The target is the bacterial excinuclease ABC subunit C, possibly a single domain of it: MFFYIYVLESIKDGKRYIGYTNNLKKRIEEHKKGMSFSTKFRLPFELAYFEGCKNIEDAKRRENYLKTTQGRRFLGLRLQEHKRHKTAFGSGS

The starting design is a 64-residue minibinder: MSRLERLEERFLDFLAENPEASKPPGGIIFRDERAFRRTARRFAKENPEFRRFLERLEREEEEE

Computed backbone of the complex, before any changes:
């Protein structure tokens, strides 16, 4: 059985939300429809990143890592390159 | 609906229909279309059903 680790980014505040689930489609719809108390006041969100995991223990460890300062730095470096393509300088990008 | 949001929905539908096809080859980035294509192609190298899905998706994009 696989688990999915996902990272959402709030367009409203620019900050991330990290979670895991075994049903990504349902979970993302719940977030986007404002059905989750943890994210409803920060809508709208975009899915920024996805990973698959083989089992729940690996998924829990990965989620916890991504929530640490080191994990936030990892995400920042991975996603910052692509964010610069979208918003950097507003010209030619 | 943006093009990237449409790709996201198609990916989520694929996962719901093919839960075991999501073996962990690494992460997929959804921040922009170029990043999605790059990381999705890497994912497809070890996932034949995902490769077929990605090829169909790219074909449909060329027809639009």
């Amino acid at each position: 059985m696989f688990f999915y680790i996902y990272v959402l980014e709030s367009i409203k505040d620019g900050k991330r939300y990290i979670g895991y689930t075994n049903n990504l489609k349902k979970r993302i719809e719940e977030h986007k429809k404002g059905m989750s108390f943890s994210t409803k006041f920060r809508l709208p969100f975009e899915l920024a990143y996805f990973e698959g995991c083989k089992n729940i223990e690996d998924a829990k460890r990965r989620e916890n890592y991504l929530k640490t300062t080191q994990g936030r730095r990892f995400l920042g470096l991975r996603l910052q390159e692509h964010k610069r393509h979208k918003t950097a300088f507003g010209s030619g990008s | 609906m943006s093009r990237l949001e449409r790709l996201e929905e198609r990916f989520l539908d694929f996962l719901a229909e093919n839960p075991e096809a999501s073996k962990p080859p690494g992460g997929i980035i959804f921040r922009d279309e170029r990043a999605f294509r790059r990381t999705a192609r890497r994912f497809a190298k070890e996932n034949p059903e995902f490769r077929r899905f990605l090829e169909r998706l790219e074909r449909e994009e060329e027809e639009e």

The site spans a strand surface of the target, including Tyr4, Glu9 and Leu47 to Cys53, and helical patches around Leu24 to Lys32 and Arg78 to His82. The binder's first helix lies against target Leu24, Ile28 and Phe50 and forms salt bridges with target Lys25 and Lys32. The loop that follows runs along the target strand, making backbone hydrogen bonds to Ala48 and Phe50.

All structures here are models, and every effect on binding is a prediction drawn from them, with nothing measured. Each step is compared with the parent, the best design up to that point.

## Step 1: R31P

R31P is predicted to weaken binding. In the parent, binder loop residue Arg31 forms a salt bridge with target Glu9 and rests on Ala48 and Leu79. The variant has no reliable modelled pose. Proline removes the charge, but it also restricts the backbone and lacks an amide hydrogen, which may disturb the adjacent pairing with the target strand. The edit is dropped.

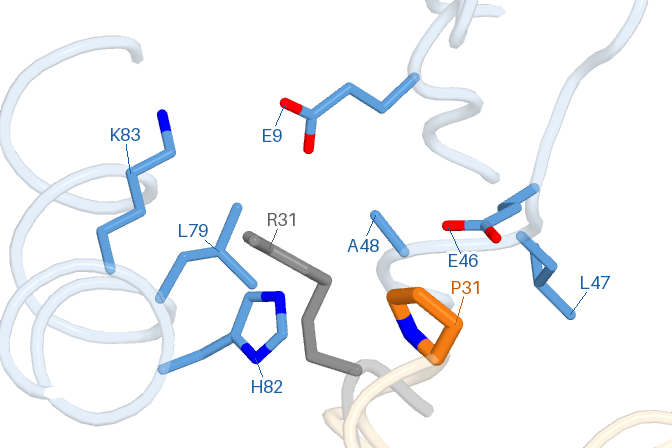
R31P near target Glu9, Ala48 and Leu79, with the old side chain gray, the new one orange and target residues blue. Only one of the repeated predictions is pictured each time, with dashes for its possible hydrogen bonds; the discussion ignores those that don't recur across predictions.

## Step 2: R34N and R38Q

With R34N and R38Q together, computed binding is essentially unchanged. Both sit in the binder's second helix, where Arg34 has no persistent target contact and Arg38 only grazes target Glu81. Neither replacement engages the target steadily, so little appears to be lost or gained. The parent stays.

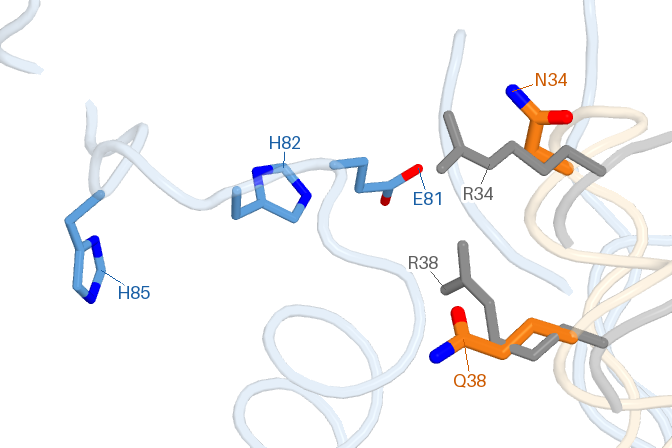
R34N and R38Q with target Glu81, His82 and His85.

## Step 3: P24N and R31Q

Predicted affinity falls sharply with P24N and R31Q. Binder Pro24 lies against target Phe2, Gly52 and Lys54 in the parent, while Arg31 pairs with target Glu9. Asparagine would loosen the loop and glutamine would remove a charge, but the variant cannot be placed with confidence and the loss cannot be assigned to either edit. Neither is kept.

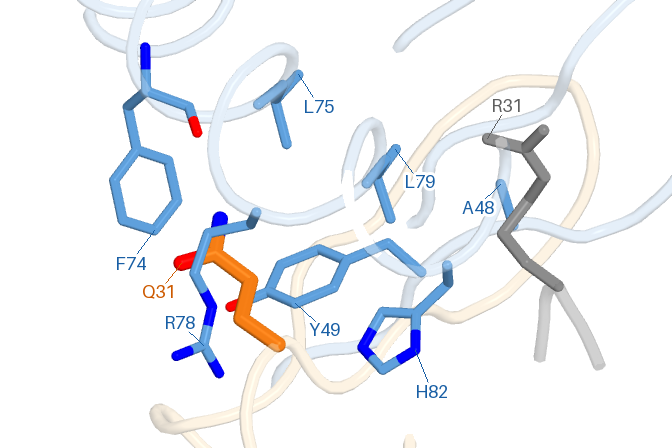
R31Q near target Ala48, Arg78 and Leu79, with the variant laid onto the parent's pose.

## Step 4: F11V

F11V is predicted to strengthen binding. Position 11, in the binder's first helix, packs against target Phe50 both before and after the edit, so the contacts alone do not explain the gain. One possibility is that the smaller valine fits more easily beside a ring that binder residues 15, 28 and 30 also touch. This variant becomes the parent.

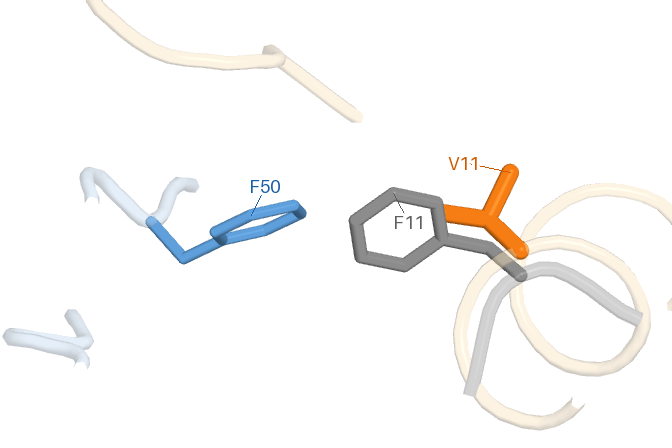
F11V beside target Phe50.

## Step 5: I28E

Computed binding goes down steeply with I28E. Binder Ile28, in the loop, packs on target Phe50 and hydrogen-bonds to it backbone to backbone. Glutamate could in principle keep that bond, but it would press a charge against an aromatic surface, at a likely cost in desolvation. No dependable pose emerges, and Ile28 is retained.

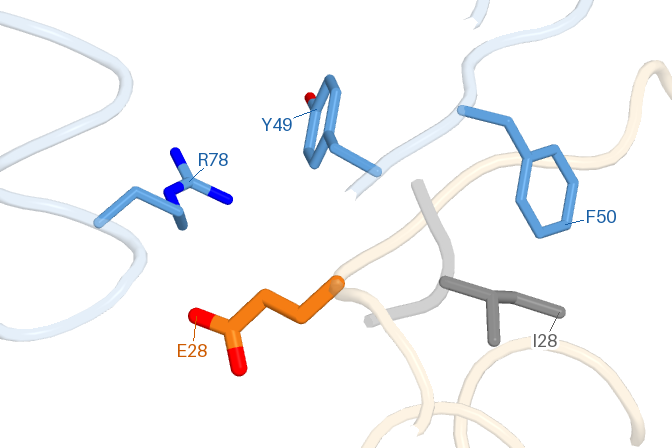
I28E with target Tyr49, Phe50 and Arg78.

## Step 6: E8A and F30Q

The combination of E8A and F30Q is expected to hurt badly. In the parent, binder Glu8 forms a salt bridge with target Lys32 and touches Leu47. Binder Phe30 covers target Leu47, Ala48 and Phe50, and its backbone bonds to Ala48. The edits remove a charge pair and make a hydrophobic contact polar, and either could contribute. The variant's placement is uncertain, and both are discarded.

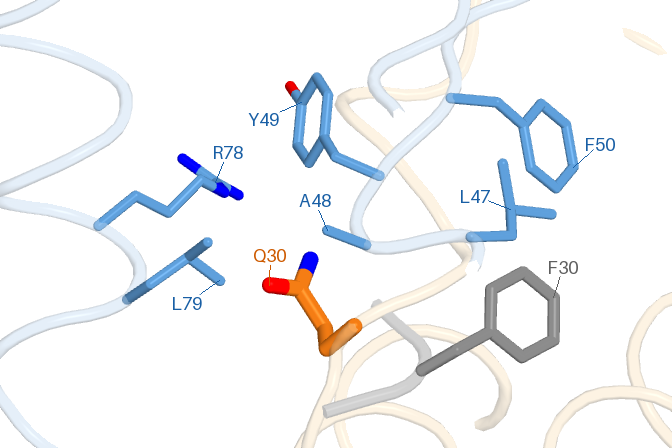
F30Q near target Leu47, Ala48 and Phe50.

## Step 7: L12I and E20Y

L12I with E20Y is predicted to weaken binding greatly. Leu12, in the binder's first helix, fits against target Leu24, Lys25 and Ile28, whereas loop residue Glu20 only brushes target Met1 and Phe2. Isoleucine branches closer to the backbone and may fit this patch poorly. However, the variant gives no trustworthy pose, and an effect of the bulky tyrosine cannot be excluded. The parent is unchanged.

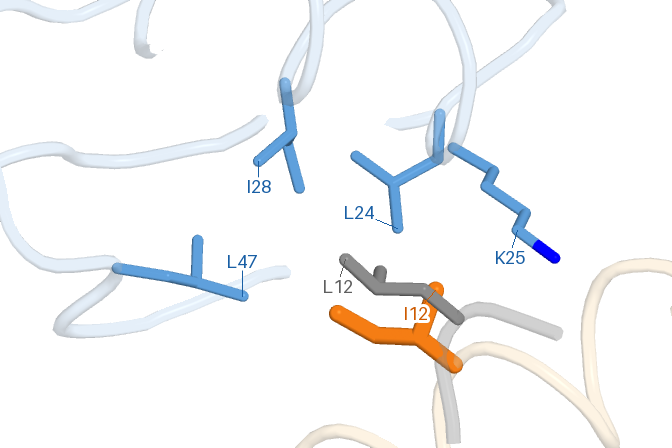
L12I among target Leu24, Lys25, Ile28 and Leu47.

## Step 8: P24F

Predicted affinity falls with P24F. Binder Pro24 sits against target Phe2 and Gly52, and phenylalanine, although larger, makes only glancing contact with them. Proline's compact ring, or the bend it imposes on the loop, probably matters more here than added hydrophobic area. Pro24 stays.

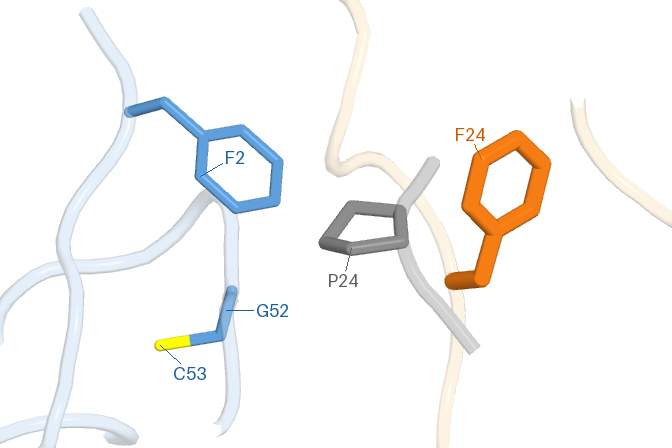
P24F beside target Phe2, Gly52 and Cys53.

## Step 9: G27S

G27S is expected to hurt binding. Binder loop residue Gly27 lightly touches target Tyr49, Phe50, Glu51 and Arg78. Serine packs on Tyr49 and Glu51 and hydrogen-bonds to Arg78, but binder Val11 loses its contact with target Phe50. Making room for a side chain may shift the binder enough to outweigh the new interactions. The edit is not carried forward.

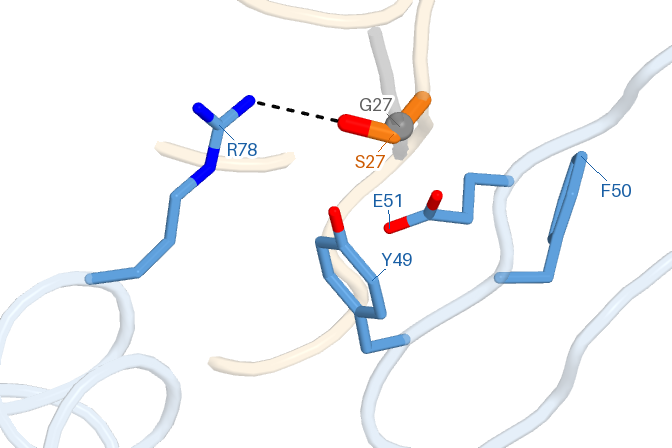
G27S with target Tyr49, Phe50, Glu51 and Arg78.

## Step 10: F30W

With F30W, computed binding goes down. Tryptophan keeps this loop position's packing on target Leu47, Ala48 and Phe50, along with the backbone bond to Ala48. Next to it, binder Arg31 loses contact with Ala48. The larger ring reaches no new partner and may crowd the loop against the strand. The parent is retained.

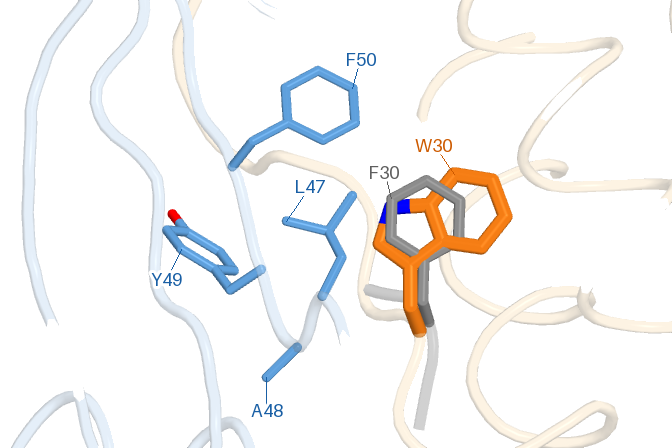
F30W against target Leu47, Ala48, Tyr49 and Phe50.

## Step 11: F30L

Predicted affinity rises with F30L. Leucine keeps the packing on target Leu47 and Phe50 and the backbone bond to Ala48. Both it and binder Arg31 stop packing on Ala48, so that loss in the tryptophan variant is unlikely to explain much alone. Binder Pro25 now reaches target Phe50 and Gly52, suggesting that a smaller hydrophobic residue lets the loop settle more closely. F30L joins F11V in the parent.

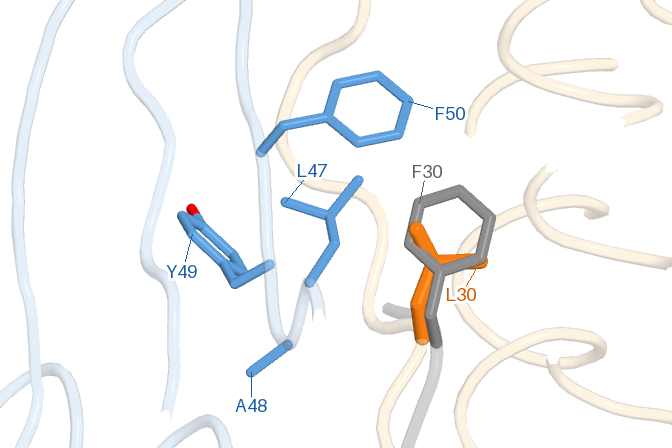
F30L against target Leu47, Ala48, Tyr49 and Phe50.

## Step 12: S22G and I28M

Together, S22G and I28M are expected to help. Binder Ser22 has no lasting target contact in the parent, and glycine just touches target Phe2 and Tyr4. Met28 preserves the packing and backbone bond to target Phe50, remaining nonpolar where glutamate was charged.

The binder loop also rearranges. Lys23 gains contact with target Phe2 and Gly52, while Pro24 leaves Phe2, Gly52 and Cys53 for Phe50. Glycine's backbone freedom or methionine's flexible side chain could allow this, and neither edit is tested alone. Both enter the parent.

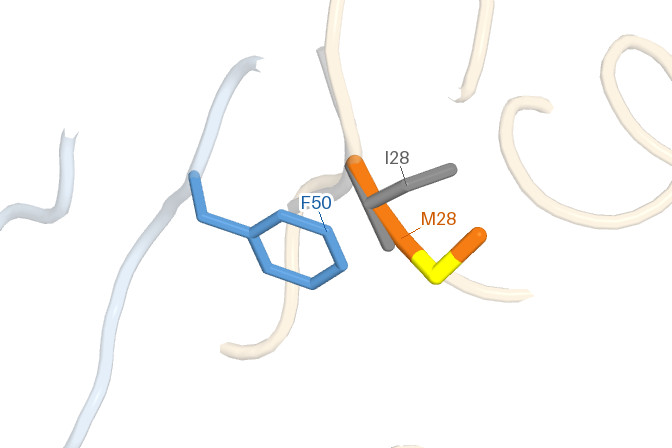
I28M beside target Phe50.

## Step 13: D13T and R31T

Computed binding goes down sharply with D13T and R31T. In the binder's first helix, Thr13 replaces the salt bridge from Asp13 to target Lys25 with a hydrogen bond. In the loop, Thr31 keeps contact with target Ala48 but loses Glu9 and Leu79. A salt bridge between binder Arg38 and target Glu81 also disappears. This step alone cannot say which loss matters, and the pair is dropped.

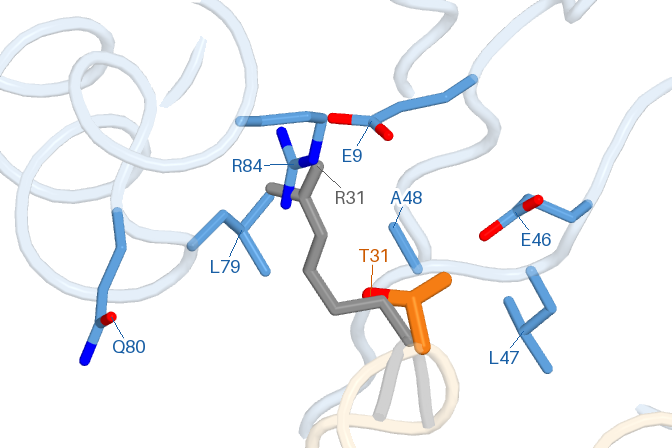
R31T near target Glu9, Ala48 and Leu79.

## Step 14: L15G

L15G is predicted to weaken binding severely. Leu15 extends from the binder's first helix onto target Tyr4 and Phe50. Glycine makes no steady contact, and the binder shifts on the target. Removing the side chain probably leaves a gap against these aromatic rings, and glycine may also destabilize the helix. Leu15 is kept.

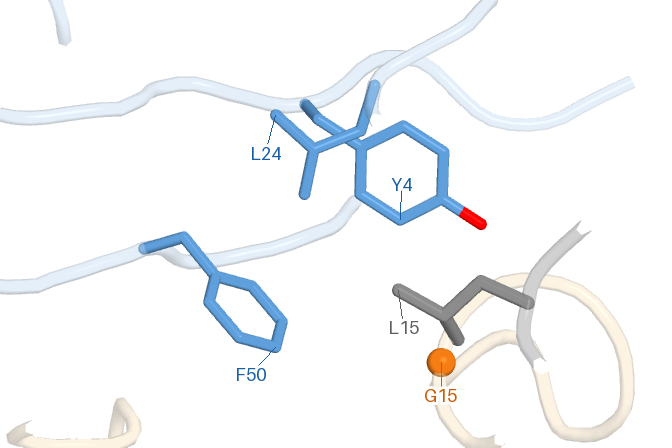
L15G with target Tyr4, Leu24 and Phe50.

## Step 15: E8M

E8M lowers predicted affinity. Methionine maintains this helix position's packing on target Leu47 but cannot form the salt bridge with target Lys32. The binder's own Glu9 takes over that pairing, apparently without making up the difference. Glutamate seems to suit position 8 because it offers both a short nonpolar stretch and a charged tip. The parent stands.

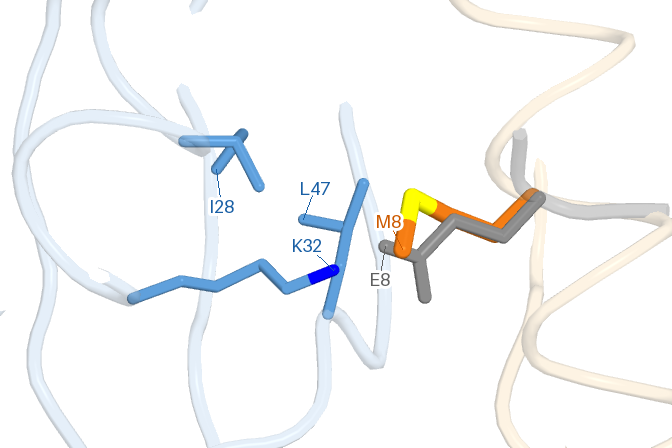
E8M near target Ile28, Lys32 and Leu47.

## Step 16: I29N

I29N is expected to hurt. Binder loop residue Ile29 packs on target Tyr49, Arg78 and Leu79, and asparagine trades this for a hydrogen bond to the Arg78 backbone. Nearby, binder Gly26 loses its bond to Arg78, Arg31 leaves Leu79 and Asp32 leaves His82, although binder Leu12 gains target Leu47. The isoleucine appears to hold the loop against this target helix, and it is retained.

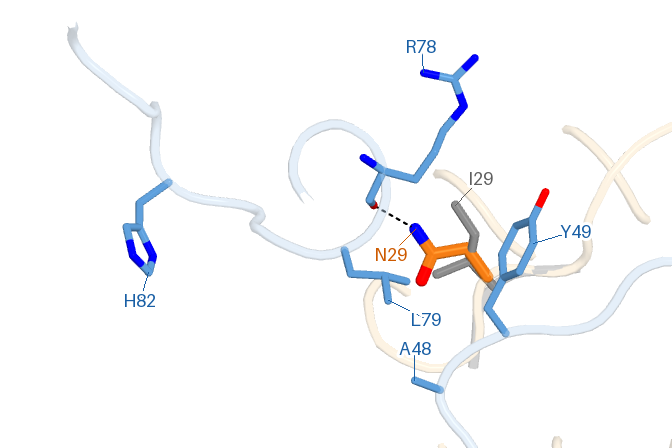
I29N with target Tyr49, Arg78, Leu79 and His82.

## Step 17: R31T

R31T alone leaves predicted affinity about level. Binder Thr31 still packs on target Ala48, while the salt bridge to target Glu9 and the contact with Leu79 are lost. These interactions therefore seem dispensable, which points to backbone restriction as the likelier problem with proline in step 1. With no clear gain, the parent keeps Arg31.

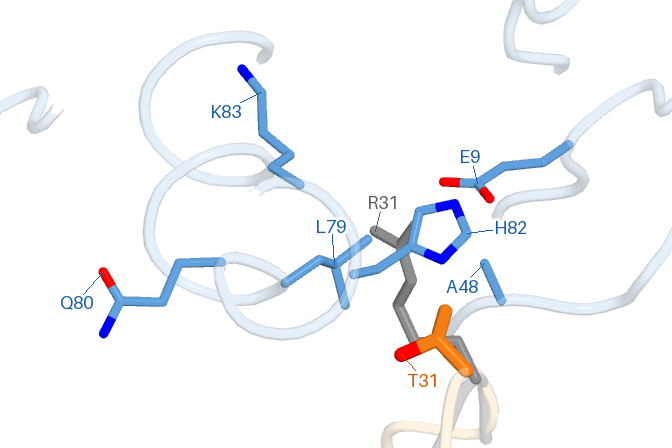
R31T with target Glu9, Ala48, Leu79 and His82.

## Step 18: D13T

On its own, D13T makes computed binding go down steeply. The edit removes the negative charge with which binder Asp13 pairs with target Lys25, and no confident placement is found for the variant. Since R31T alone changes little, D13T probably accounts for the loss in step 13. The salt bridge appears important, although threonine's poor fit to helices may contribute. The edit is discarded.

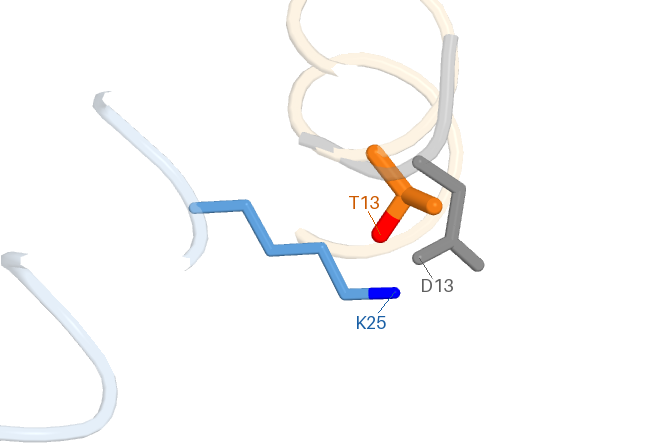
D13T beside target Lys25, with the variant laid onto the parent's pose.

## The final design

The best design comes from step 12 and carries F11V, S22G, I28M and F30L. Its modelled interface is confident, and it is predicted to bind far more strongly than the starting design.

Its sequence is: MSRLERLEERVLDFLAENPEAGKPPGGMILRDERAFRRTARRFAKENPEFRRFLERLEREEEEE

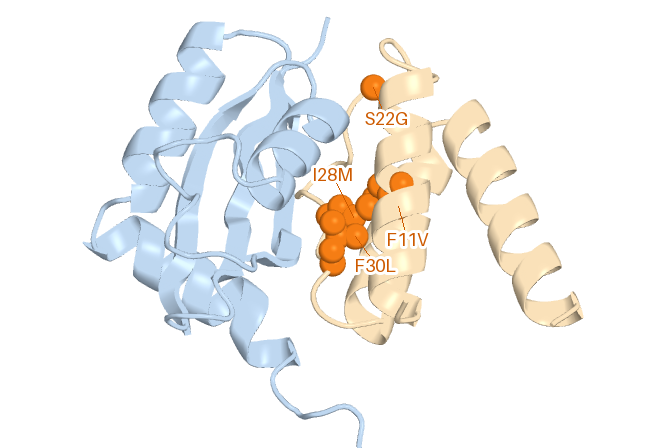
The final complex, with the target pale blue, the binder pale orange and side chains that differ from the start as orange spheres.

## What the target favors

The predictions favor moderately sized hydrophobic side chains around target Phe50 and Leu47. Valine is preferred to phenylalanine at binder position 11, and leucine to either phenylalanine or tryptophan at 30. Position 28 accepts isoleucine or methionine, the latter tested only alongside Gly22. Binder Leu15 is favored against target Tyr4 and Phe50, and Ile29 against Tyr49, Arg78 and Leu79. Leu12 also seems worth keeping, though it is changed only as part of a pair.

The favored designs keep the backbone bonds from binder residues 28 and 30 to target Phe50 and Ala48, with proline at 24 and glycine at 27. They also keep acidic side chains facing the target's lysines, above all Asp13 at Lys25, and Glu8 at Lys32. The binder's arginines at 31, 34 and 38 appear less important in the designs where they are tested.

The changes to avoid, on these predictions, are a negative charge at 28, a polar residue at 29, extra bulk at 24, 27 or 30, proline at 31, and removal of the side chain at 15. A new hydrogen bond is not expected to pay for the hydrophobic packing it displaces.